Antibody substitutions against a bacterial anti-sigma factor antagonist

A glutamate stood out on the surface of this target, a bacterial anti-sigma factor antagonist. It lay beside a patch of leucines and a valine, on a face otherwise rich in lysine and arginine, and the starting antibody reached it with both chains. The structures we will discuss, and each rise or fall in binding, came from computation and were not checked by experiment.

The target sequence was: MNITIQKSNDMVLVSIEGNIESTTIRPFTDEIENILNYNKNVRIDLAAAHYIDSSGIRALLTLMKKLKENGKTLVIINSSENIKRILQLSSLQEVLKFS

The starting antibody Fv was: VH: EVQLVESGAEVVKPGASVKMSCKASGYTFTDYRIHWIKQTPGQGLEWIGAIFPGTGITSYTQKFKVKATLTSDKSSSTAYMQLSSLTSEDSAVYFCARVSYTGNTIESYWGQGTSVTVSS VL: DIVMTQSPASLTVSLGQRATISCRASKSIRLDEVDLLHWYQQRPGQPPKLLIYLASFLASGVPARFNGSGSGTDFTLNIHPVEEEDAATYYCQHALDNPRTFGSGTKLEIK

In silico complex, binder last:
């Protein structure tokens, strides 16, 4: 998994490349504290991500909850059709914002 | 404004089937799951199942898997629930609902309920 | 299926006092740091209305006298101070997986 973080005045854009699963999730979970420290709204760009499992969904939920505790938002953008289908099977899709 | 408008009350005989509707407006119908919930005075709220209209993916509580069938029509933005082989235990109010996260909060939109009475 | 057990089944509380409602899940509904529990309020003749999501966050327009707490399997809804408009039935619901079962409900009456 490769992660790119782009900052602007209003938001942080986190671009994820590759699979988002228990064996690949460490680079993202290691960045959670840094992402939170920017103290900005966050967008997660999944355009280059093909697959997500329960570990990935849990990591997104953790980030969403921590952002919400600081009055900030999380939005997931550009999910692939495969990721959309995986999320639609999950009850957790309704507690995350997709755009 | 998001609205879910359900079909009217039904009085039906044991052994029959009934099909009720939930018409959605004010949003993109195919982007959100529609839940169905049964309410009885003695058992409170029971989650029946849900449908994702964009894909047709359904999920059911095991108790309702034979009893209920969830479908949707994209062209009319309407979700449907059919109940089969009706008994007096199926007499209830049935809600459709949409639940979604806005990025700030969770929004919950409910239909007004469809009353089903099974009587001989 | 996850069984959601509420107590008490009903309670009567004086205006201005505290109402406390318990909800227990038959297995943990906590996913890492997130508790997948929602509370609904249903007034007579109305559909349910979301009150609290993810155990402790107030839904839009819900006054601060509502407070959700707990984690894992044990959750509490507190209403303080209780007002006349709070007369309703309260349901917890887990959102961990399907089926998303509800608790049996707690009827709150104001005296």
């Amino acid at each position: 998994m490769n992660i790119t973080i782009q900052k602007s005045n209003d938001m942080v854009l986190v671009s994820i490349e590759g699979n988002i699963e228990s064996t690949t999730i460490r680079p993202f979970t290691d960045e959670i504290e840094n992402i939170l420290n920017y103290n900005k709204n966050v967008r997660i760009d999944l355009a280059a991500a093909h697959y997500i499992d329960s570990s990935g969904i849990r990591a997104l939920l953790t980030l969403m909850k921590k952002l919400k505790e600081n009055g900030k938002t999380l939005v997931i953008i550009n999910s692939s059709e495969n990721i959309k289908r995986i999320l639609q099977l999950s009850s957790l899709q309704e507690v995350l914002k997709f755009s | 404004e998001v609205q879910l408008v359900e079909s009217g009350a039904e009085v039906v005989k044991p052994g029959a089937s009934v099909k009720m509707s939930c018409k959605a407006s004010g949003y993109t119908f195919t982007d959100y799951r529609i839940h169905w919930i049964k309410q009885t005075p003695g058992q409170g709220l029971e989650w029946i199942g849900a449908i994702f209209p964009g894909t047709g993916i359904t999920s059911y509580t095991q108790k309702f898997k034979v009893k209920a069938t969830l479908t949707s029509d994209k062209s009319s933005s309407t979700a449907y629930m059919q109940l089969s082989s009706l008994t007096s235990e199926d007499s209830a109010v049935y809600f459709c609902a949409r639940v979604s996260y806005t990025g700030n909060t969770i929004e919950s939109y409910w239909g007004q309920g469809t009353s089903v009475t099974v009587s001989s | 299926d996850i069984v959601m057990t509420q107590s008490p089944a009903s309670l009567t509380v004086s205006l201005g006092q505290r109402a406390t409602i318990s909800c227990r899940a038959s297995k943990s509904i906590r996913l890492d740091e997130v508790d997948l529990l929602h509370w609904y309020q249903q007034r007579p003749g109305q559909p349910p209305k979301l009150l609290i999501y993810l155990a402790s966050f107030l839904a839009s327009g819900v006054p601060a006298r509502f407070n959700g707490s707990g984690s894992g399997t044990d959750f509490t809804l507190n209403i303080h101070p209780v007002e006349e408009e709070d007369a309703a039935t309260y349901y917890c619901q887990h959102a961990l997986d399907n089926p998303r079962t509800f608790g049996s409900g707690t009827k709150l009456e104001i005296k």

We will label antibody residues HC for heavy chain and LC for light chain, numbered sequentially along each chain rather than by an antibody convention. Residues without either label belong to the target.

That glutamate was Glu94. At the start it formed salt bridges with HC Arg33 and LC Arg100, and a hydrogen bond with HC His35. Nearby, CDR-H2 lay against Arg85, Gln88 and Leu89, CDR-H3 covered Val95 through Lys97, and CDR-L3 met Ser91. CDR-L1 and CDR-L2 faced the basic helical stretch from Arg58 to Lys68. Each step was made on the running best, initially this starting design, and compared with it.

Step 1. Changing HC asparagine 104 to aspartate left predicted binding essentially unchanged. This CDR-H3 residue made a backbone-mediated hydrogen bond with Lys68, and the aspartate did the same. A negative charge near a lysine might have seemed attractive, but no salt bridge appeared. The starting design remained the running best.

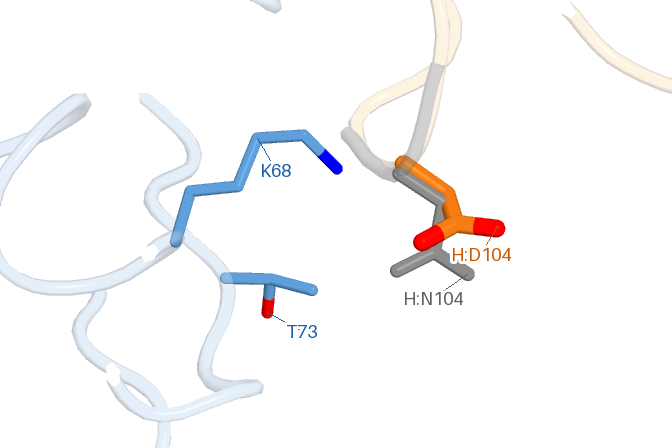
HC asparagine 104 to aspartate near Lys68 and Thr73, with the old side chain in gray, the new one in orange and target residues in blue. Throughout, dashed lines are the polar contacts of just the one model drawn; the text follows the consensus of the predictions, so the two can differ.

Step 2. HC phenylalanine 52 to aspartate, together with HC asparagine 104 to arginine, lowered predicted affinity. In CDR-H2, the aspartate still lay against Gln88 and added a hydrogen bond to it. The new arginine kept the bond to Lys68 and reached Thr73. Elsewhere, however, HC Arg33 lost its salt bridge with Glu94 and settled against Gln88 and Gln93. That may have outweighed the additions, although we could not separate the substitutions. Neither was kept.

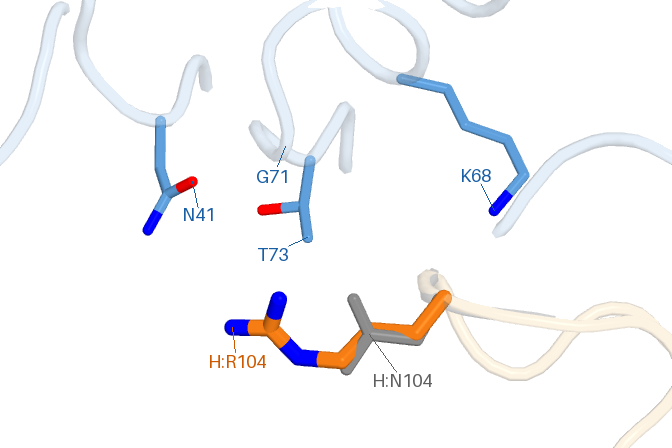
HC asparagine 104 to arginine, shown with Asn41, Lys68, Gly71 and Thr73.

Step 3. With HC glycine 103 to serine and LC alanine 95 to phenylalanine, predicted binding was improved. Both original residues had only grazed the target. Now the serine in CDR-H3 made a backbone hydrogen bond with Lys97, while the phenylalanine in CDR-L3 rested against Val95 and made a backbone hydrogen bond with Ser91. In exchange, LC Leu96 and LC Asp97 gave up their bonds to Ser91, and HC Tyr101 left Met64. A large nonpolar ring plausibly suited the hydrophobic patch better than a methyl group, but the credit belonged to the pair. This design became the running best.

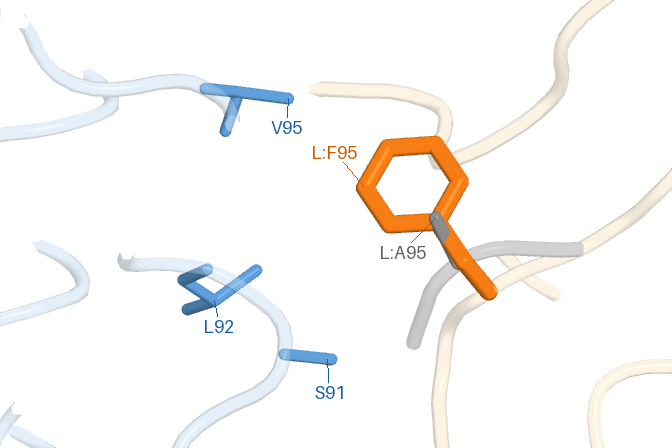
LC alanine 95 to phenylalanine, shown with Ser91, Leu92 and Val95.

Step 4. Combining LC phenylalanine 57 to leucine with LC phenylalanine 95 to tyrosine produced a large predicted loss. In CDR-L2, the phenylalanine had stretched across Lys65, Lys68 and Glu69, whereas leucine reached only the lysines. The tyrosine preserved its predecessor's contacts with Ser91 and Val95. Perhaps leucine covered too little of the helix, or the added hydroxyl was poorly accommodated in a nonpolar spot. The contacts alone hardly explained so large a drop, and both phenylalanines stayed.

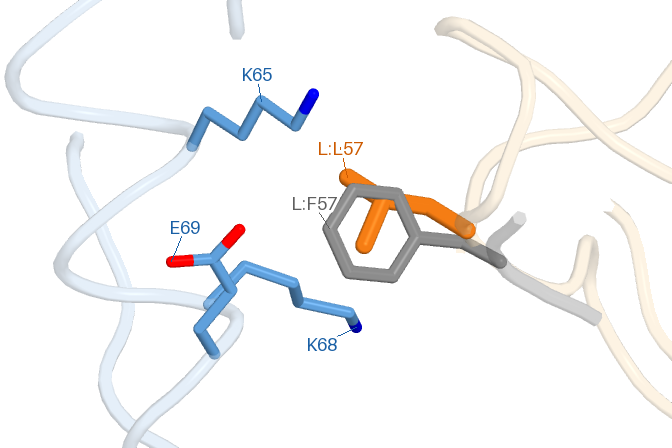
LC phenylalanine 57 to leucine, shown with Lys65, Lys68 and Glu69.

Step 5. Next came HC phenylalanine 52 to leucine with LC leucine 31 to tyrosine, and predicted affinity decreased. Locally, little seemed different: the new leucine still touched Gln88, and the tyrosine in CDR-L1 still touched Arg58 and Leu92. But the salt bridges from HC Arg33 to Glu94 and from LC Asp32 to Arg58 both disappeared. Reshaping these side chains may have displaced their charged neighbors. We could not tell which substitution mattered more, and the pair was discarded.

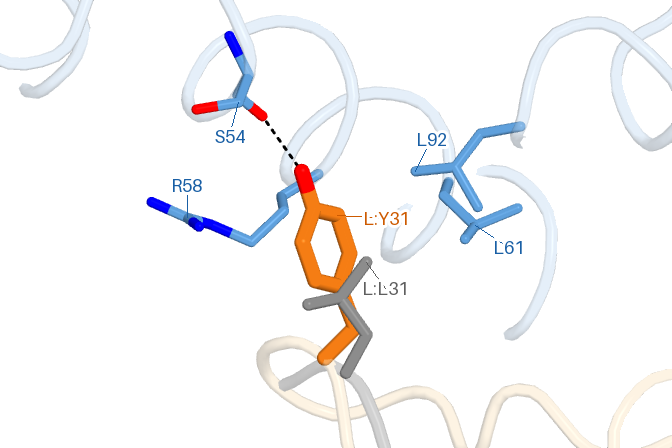
LC leucine 31 to tyrosine, shown with Ser54, Arg58, Leu61 and Leu92.

Step 6. For LC glutamate 33 to aspartate, the predicted effect was neutral. The shorter side chain in CDR-L1 no longer lay against Thr62, but the salt bridge with Lys66 and the backbone bond with Lys65 survived. Either acid apparently had enough reach for this basic helix. The running best kept its glutamate.

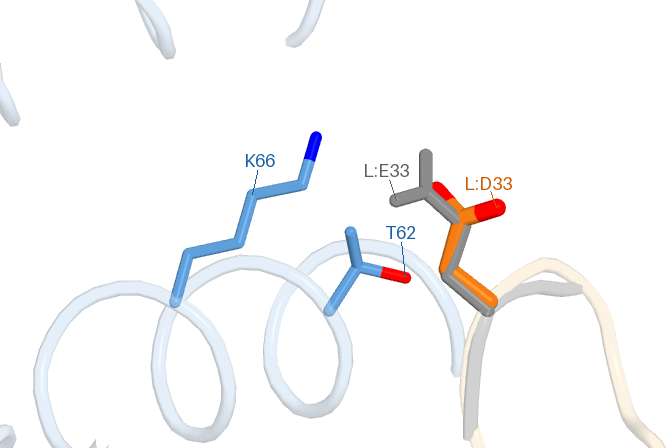
LC glutamate 33 to aspartate, shown with Thr62 and Lys66.

Step 7. When HC arginine 33 to leucine was paired with HC phenylalanine 52 to asparagine, predicted affinity decreased sharply. From CDR-H1, the arginine had both paired with Glu94 and donated hydrogen bonds to the backbone of Gln88 and Ser90. Leucine could do neither and merely brushed Gln93 and Glu94. The asparagine stayed against Gln88 and added a hydrogen bond to it. Losing the arginine's network was the likelier cause, though this step did not isolate it. Neither substitution went forward.

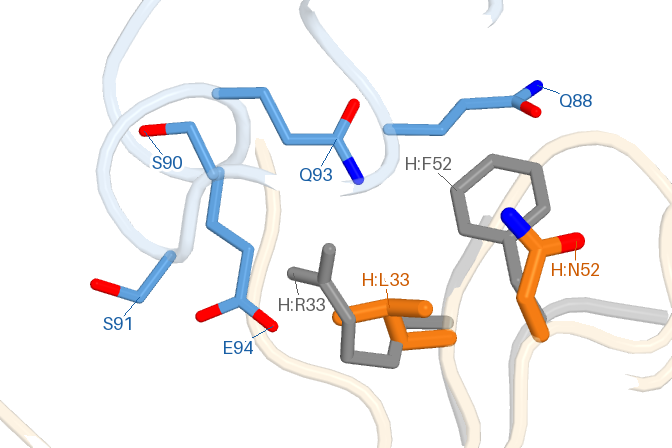
HC arginine 33 to leucine and HC phenylalanine 52 to asparagine, shown with Gln88, Ser90, Ser91, Gln93 and Glu94.

Step 8. Predicted binding was greatly reduced by LC arginine 100 to tyrosine. This CDR-L3 position exchanged its salt bridge with Glu94 for packing and a hydrogen bond at Ser91, while LC Phe95 lost its own bond to Ser91. Other hydrogen bonds appeared, from HC Thr55 to Gln88 and from HC Asn104 to Lys97, without making up the difference. The inference was that neutral contacts were a poor replacement for a positive charge beside the glutamate. The arginine was retained.

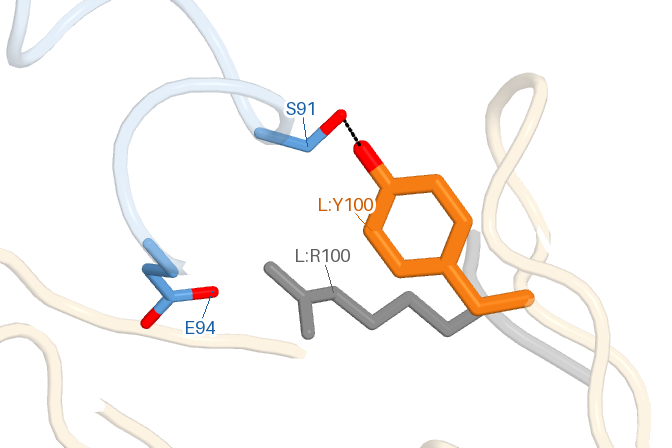
LC arginine 100 to tyrosine, shown with Ser91 and Glu94.

Step 9. The predicted effect of HC serine 100 to lysine plus LC tyrosine 53 to threonine was strongly negative. Beforehand, the serine in CDR-H3 had only skimmed Glu94, and the framework tyrosine had hydrogen-bonded to Lys68. Afterward, the antibody could not be placed reliably on the target, so we had no new contacts to interpret. Crowding by the lysine and loss of the tyrosine's reach were both possibilities, and no more than that. The running best stood.

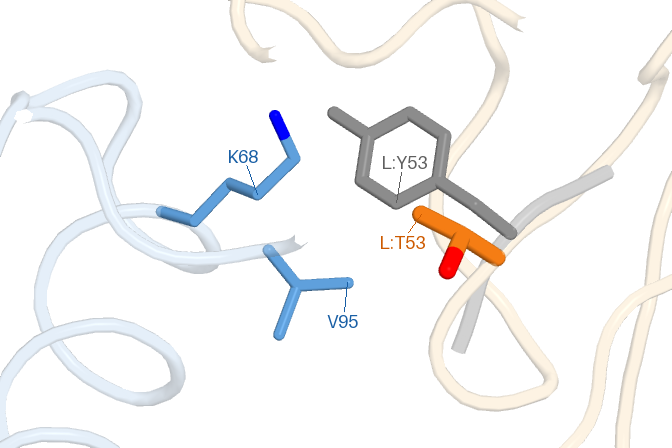
LC tyrosine 53 to threonine, shown with Lys68 and Val95.

Step 10. On its own, HC phenylalanine 52 to proline gave a predicted loss. The aromatic ring had rested on Gln88, and proline scarcely reached it. Proline also restricts the backbone, so either lost surface or altered CDR-H2 geometry could have been responsible. Unlike the earlier changes here, this one tied the cost to the position itself. The phenylalanine stayed.

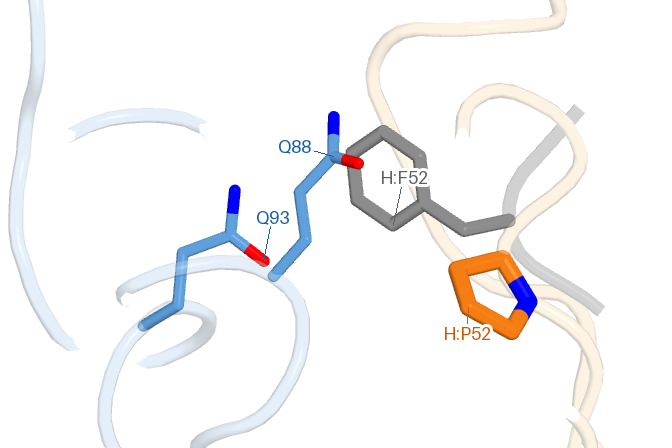
HC phenylalanine 52 to proline, shown with Gln88 and Gln93.

Step 11. After HC valine 99 to proline, predicted affinity was much lower. The proline, at the base of CDR-H3, actually made fuller contact with Glu94 than the valine had, and HC Arg33 gained a bond to the backbone of Leu89. On the light chain, however, LC Asp32 lost its packing against Arg58 and LC Phe95 lost its bond to Ser91. Such distant changes suggested that the proline had altered how the antibody sat on the target. It was not kept.

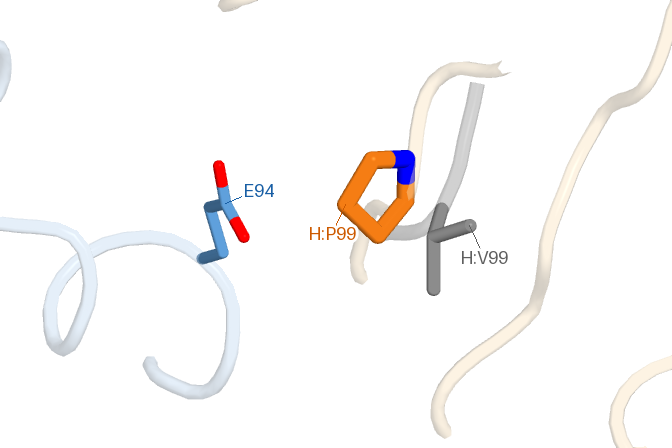
HC valine 99 to proline, shown with Glu94.

Step 12. A large predicted loss followed LC phenylalanine 57 to glutamine with LC arginine 100 to histidine. The original residues had supplied the ring across Lys65, Lys68 and Glu69 and a salt bridge to Glu94. No trustworthy binding geometry emerged for the variant. Histidine is shorter than arginine and mostly uncharged at neutral pH, so the result fitted step 8, but the glutamine might also have contributed. Both were dropped.

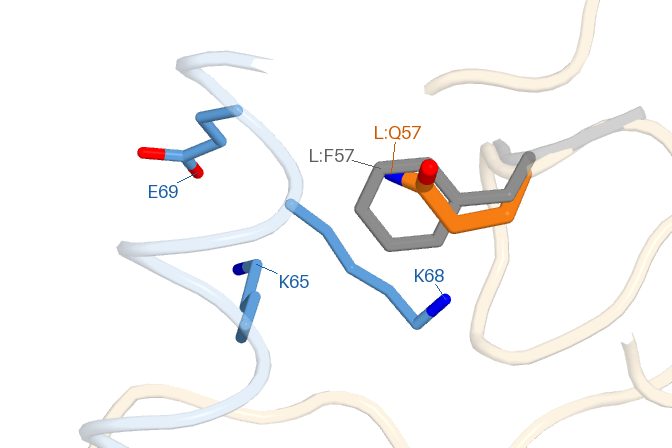
LC phenylalanine 57 to glutamine, shown with Lys65, Lys68 and Glu69.

Step 13. HC arginine 33 to serine, made alone, reduced predicted binding severely. The serine held no persistent contact with the target, so the salt bridge to Glu94 and the bonds to the backbone of Gln88 and Ser90 all vanished. HC His35 lost its hydrogen bond to Glu94 as well. Together with step 7, this suggested that the site needed arginine's combination of length, charge and hydrogen-bond donors. The running best was unchanged.

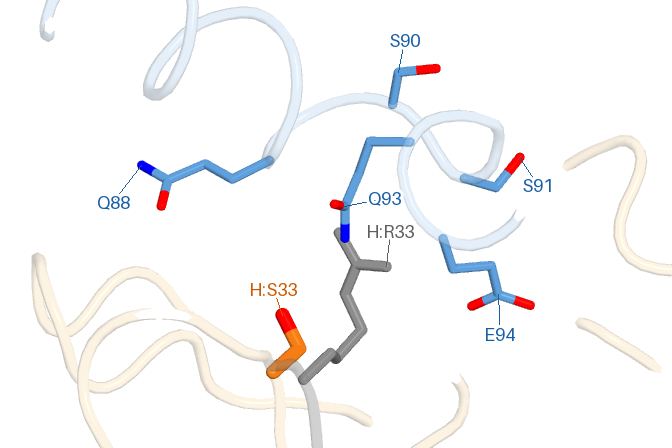
HC arginine 33 to serine, shown with Gln88, Ser90, Ser91, Gln93 and Glu94.

Step 14. With HC serine 103 to leucine, predicted affinity stayed about level. Both residues made the backbone hydrogen bond with Lys97. Since a small polar side chain and a larger nonpolar one performed alike, the serine hydroxyl probably contributed little. Serine remained in the running best.

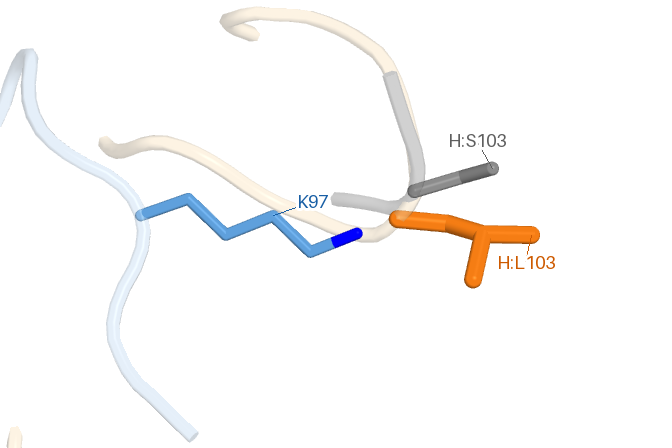
HC serine 103 to leucine, shown with Lys97.

Step 15. Changing LC phenylalanine 95 to methionine had a negative predicted effect. Methionine kept the backbone bond to Ser91 and the packing against Val95, and LC Leu96 even recovered its bond to Ser91. The contacts therefore did not explain the result. One reading was that a rigid, nonpolar ring filled this space better than a flexible chain. The phenylalanine was carried on.

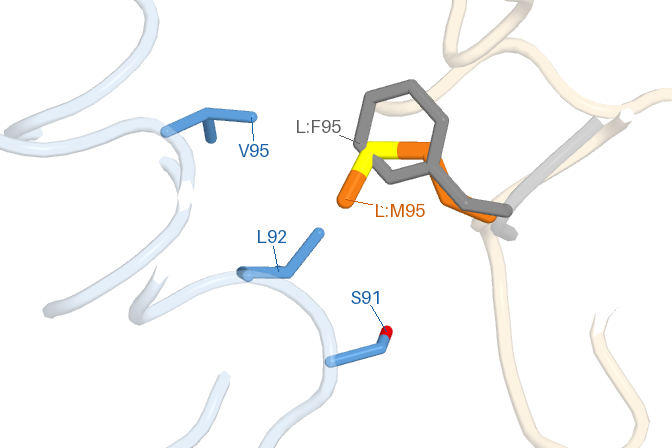
LC phenylalanine 95 to methionine, shown with Ser91, Leu92 and Val95.

Step 16. HC isoleucine 106 to leucine brought a predicted gain. Both isomers lay against Val95 from CDR-H3, and the differences appeared around them. HC Tyr101 gained a hydrogen bond to the backbone of Val95, HC Asn104 gained one to Lys97, and HC Thr55 regained one to Gln88. Moving the side-chain branch farther from the backbone may have let the loop settle more comfortably while preserving the hydrophobic contact. This became the running best.

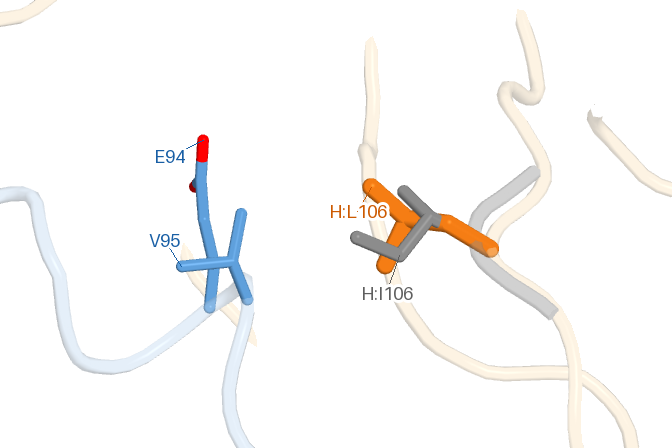
HC isoleucine 106 to leucine, shown with Glu94 and Val95.

Step 17. HC tyrosine 101 to histidine left predicted binding much as it was. Histidine still lay against Val95, Leu96 and Lys97, but lacked the hydrogen bond to the Val95 backbone. A ring covering that stretch apparently mattered more than this bond, which was therefore unlikely to explain the previous gain by itself. The tyrosine stayed.

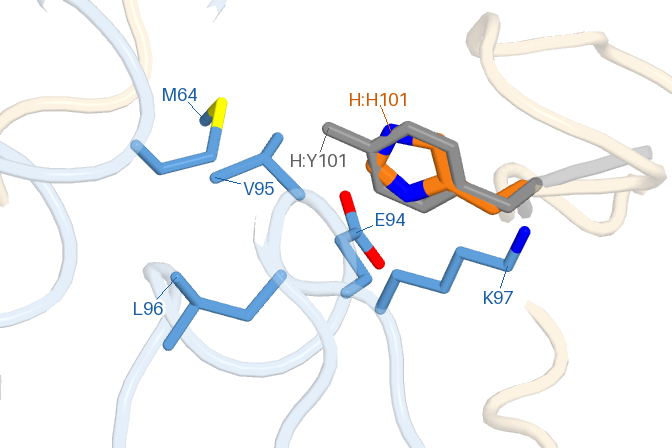
HC tyrosine 101 to histidine, shown with Met64, Glu94, Val95, Leu96 and Lys97.

The best design overall was the one from step 16, carrying HC glycine 103 to serine, HC isoleucine 106 to leucine and LC alanine 95 to phenylalanine. Its predicted affinity was much higher than that of the start, and its interface was modelled with confidence.

Its sequence was: VH: EVQLVESGAEVVKPGASVKMSCKASGYTFTDYRIHWIKQTPGQGLEWIGAIFPGTGITSYTQKFKVKATLTSDKSSSTAYMQLSSLTSEDSAVYFCARVSYTSNTLESYWGQGTSVTVSS VL: DIVMTQSPASLTVSLGQRATISCRASKSIRLDEVDLLHWYQQRPGQPPKLLIYLASFLASGVPARFNGSGSGTDFTLNIHPVEEEDAATYYCQHFLDNPRTFGSGTKLEIK

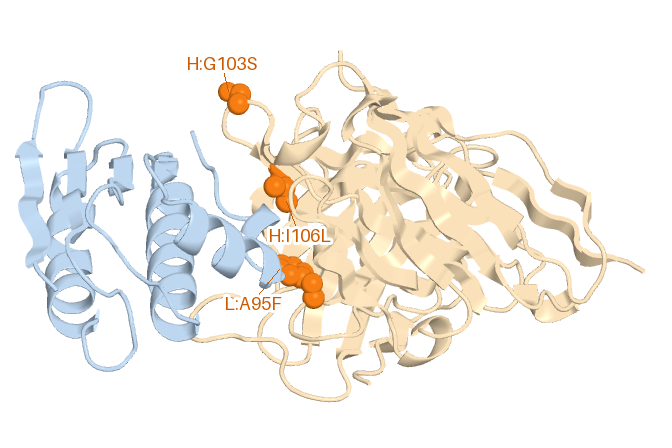
The whole final complex, with the target in pale blue, the antibody in pale orange and the side chains that differ from the start as orange spheres.

So what did this target want from a binder? Above all, the predictions favored arginines at HC 33 and LC 100 around Glu94, supported by HC His35. Replacing either arginine alone caused a large predicted loss. Over the neighboring hydrophobic patch at Leu92 and Val95, they favored well-fitted nonpolar side chains: phenylalanine over methionine at LC 95, and leucine over isoleucine at HC 106.

They also favored keeping phenylalanine at HC 52 against Gln88 and, less certainly, at LC 57, which was never changed alone. Along the basic helix, the best design kept acids facing Arg58 and Lys66, and either acid served at LC 33. There was some freedom at HC 103 and HC 104, where the backbone made contacts, and either ring tested worked at HC 101. The changes to avoid, by these predictions, were proline at HC 52 or HC 99, and any that traded a salt bridge to Glu94 for additional neutral contacts.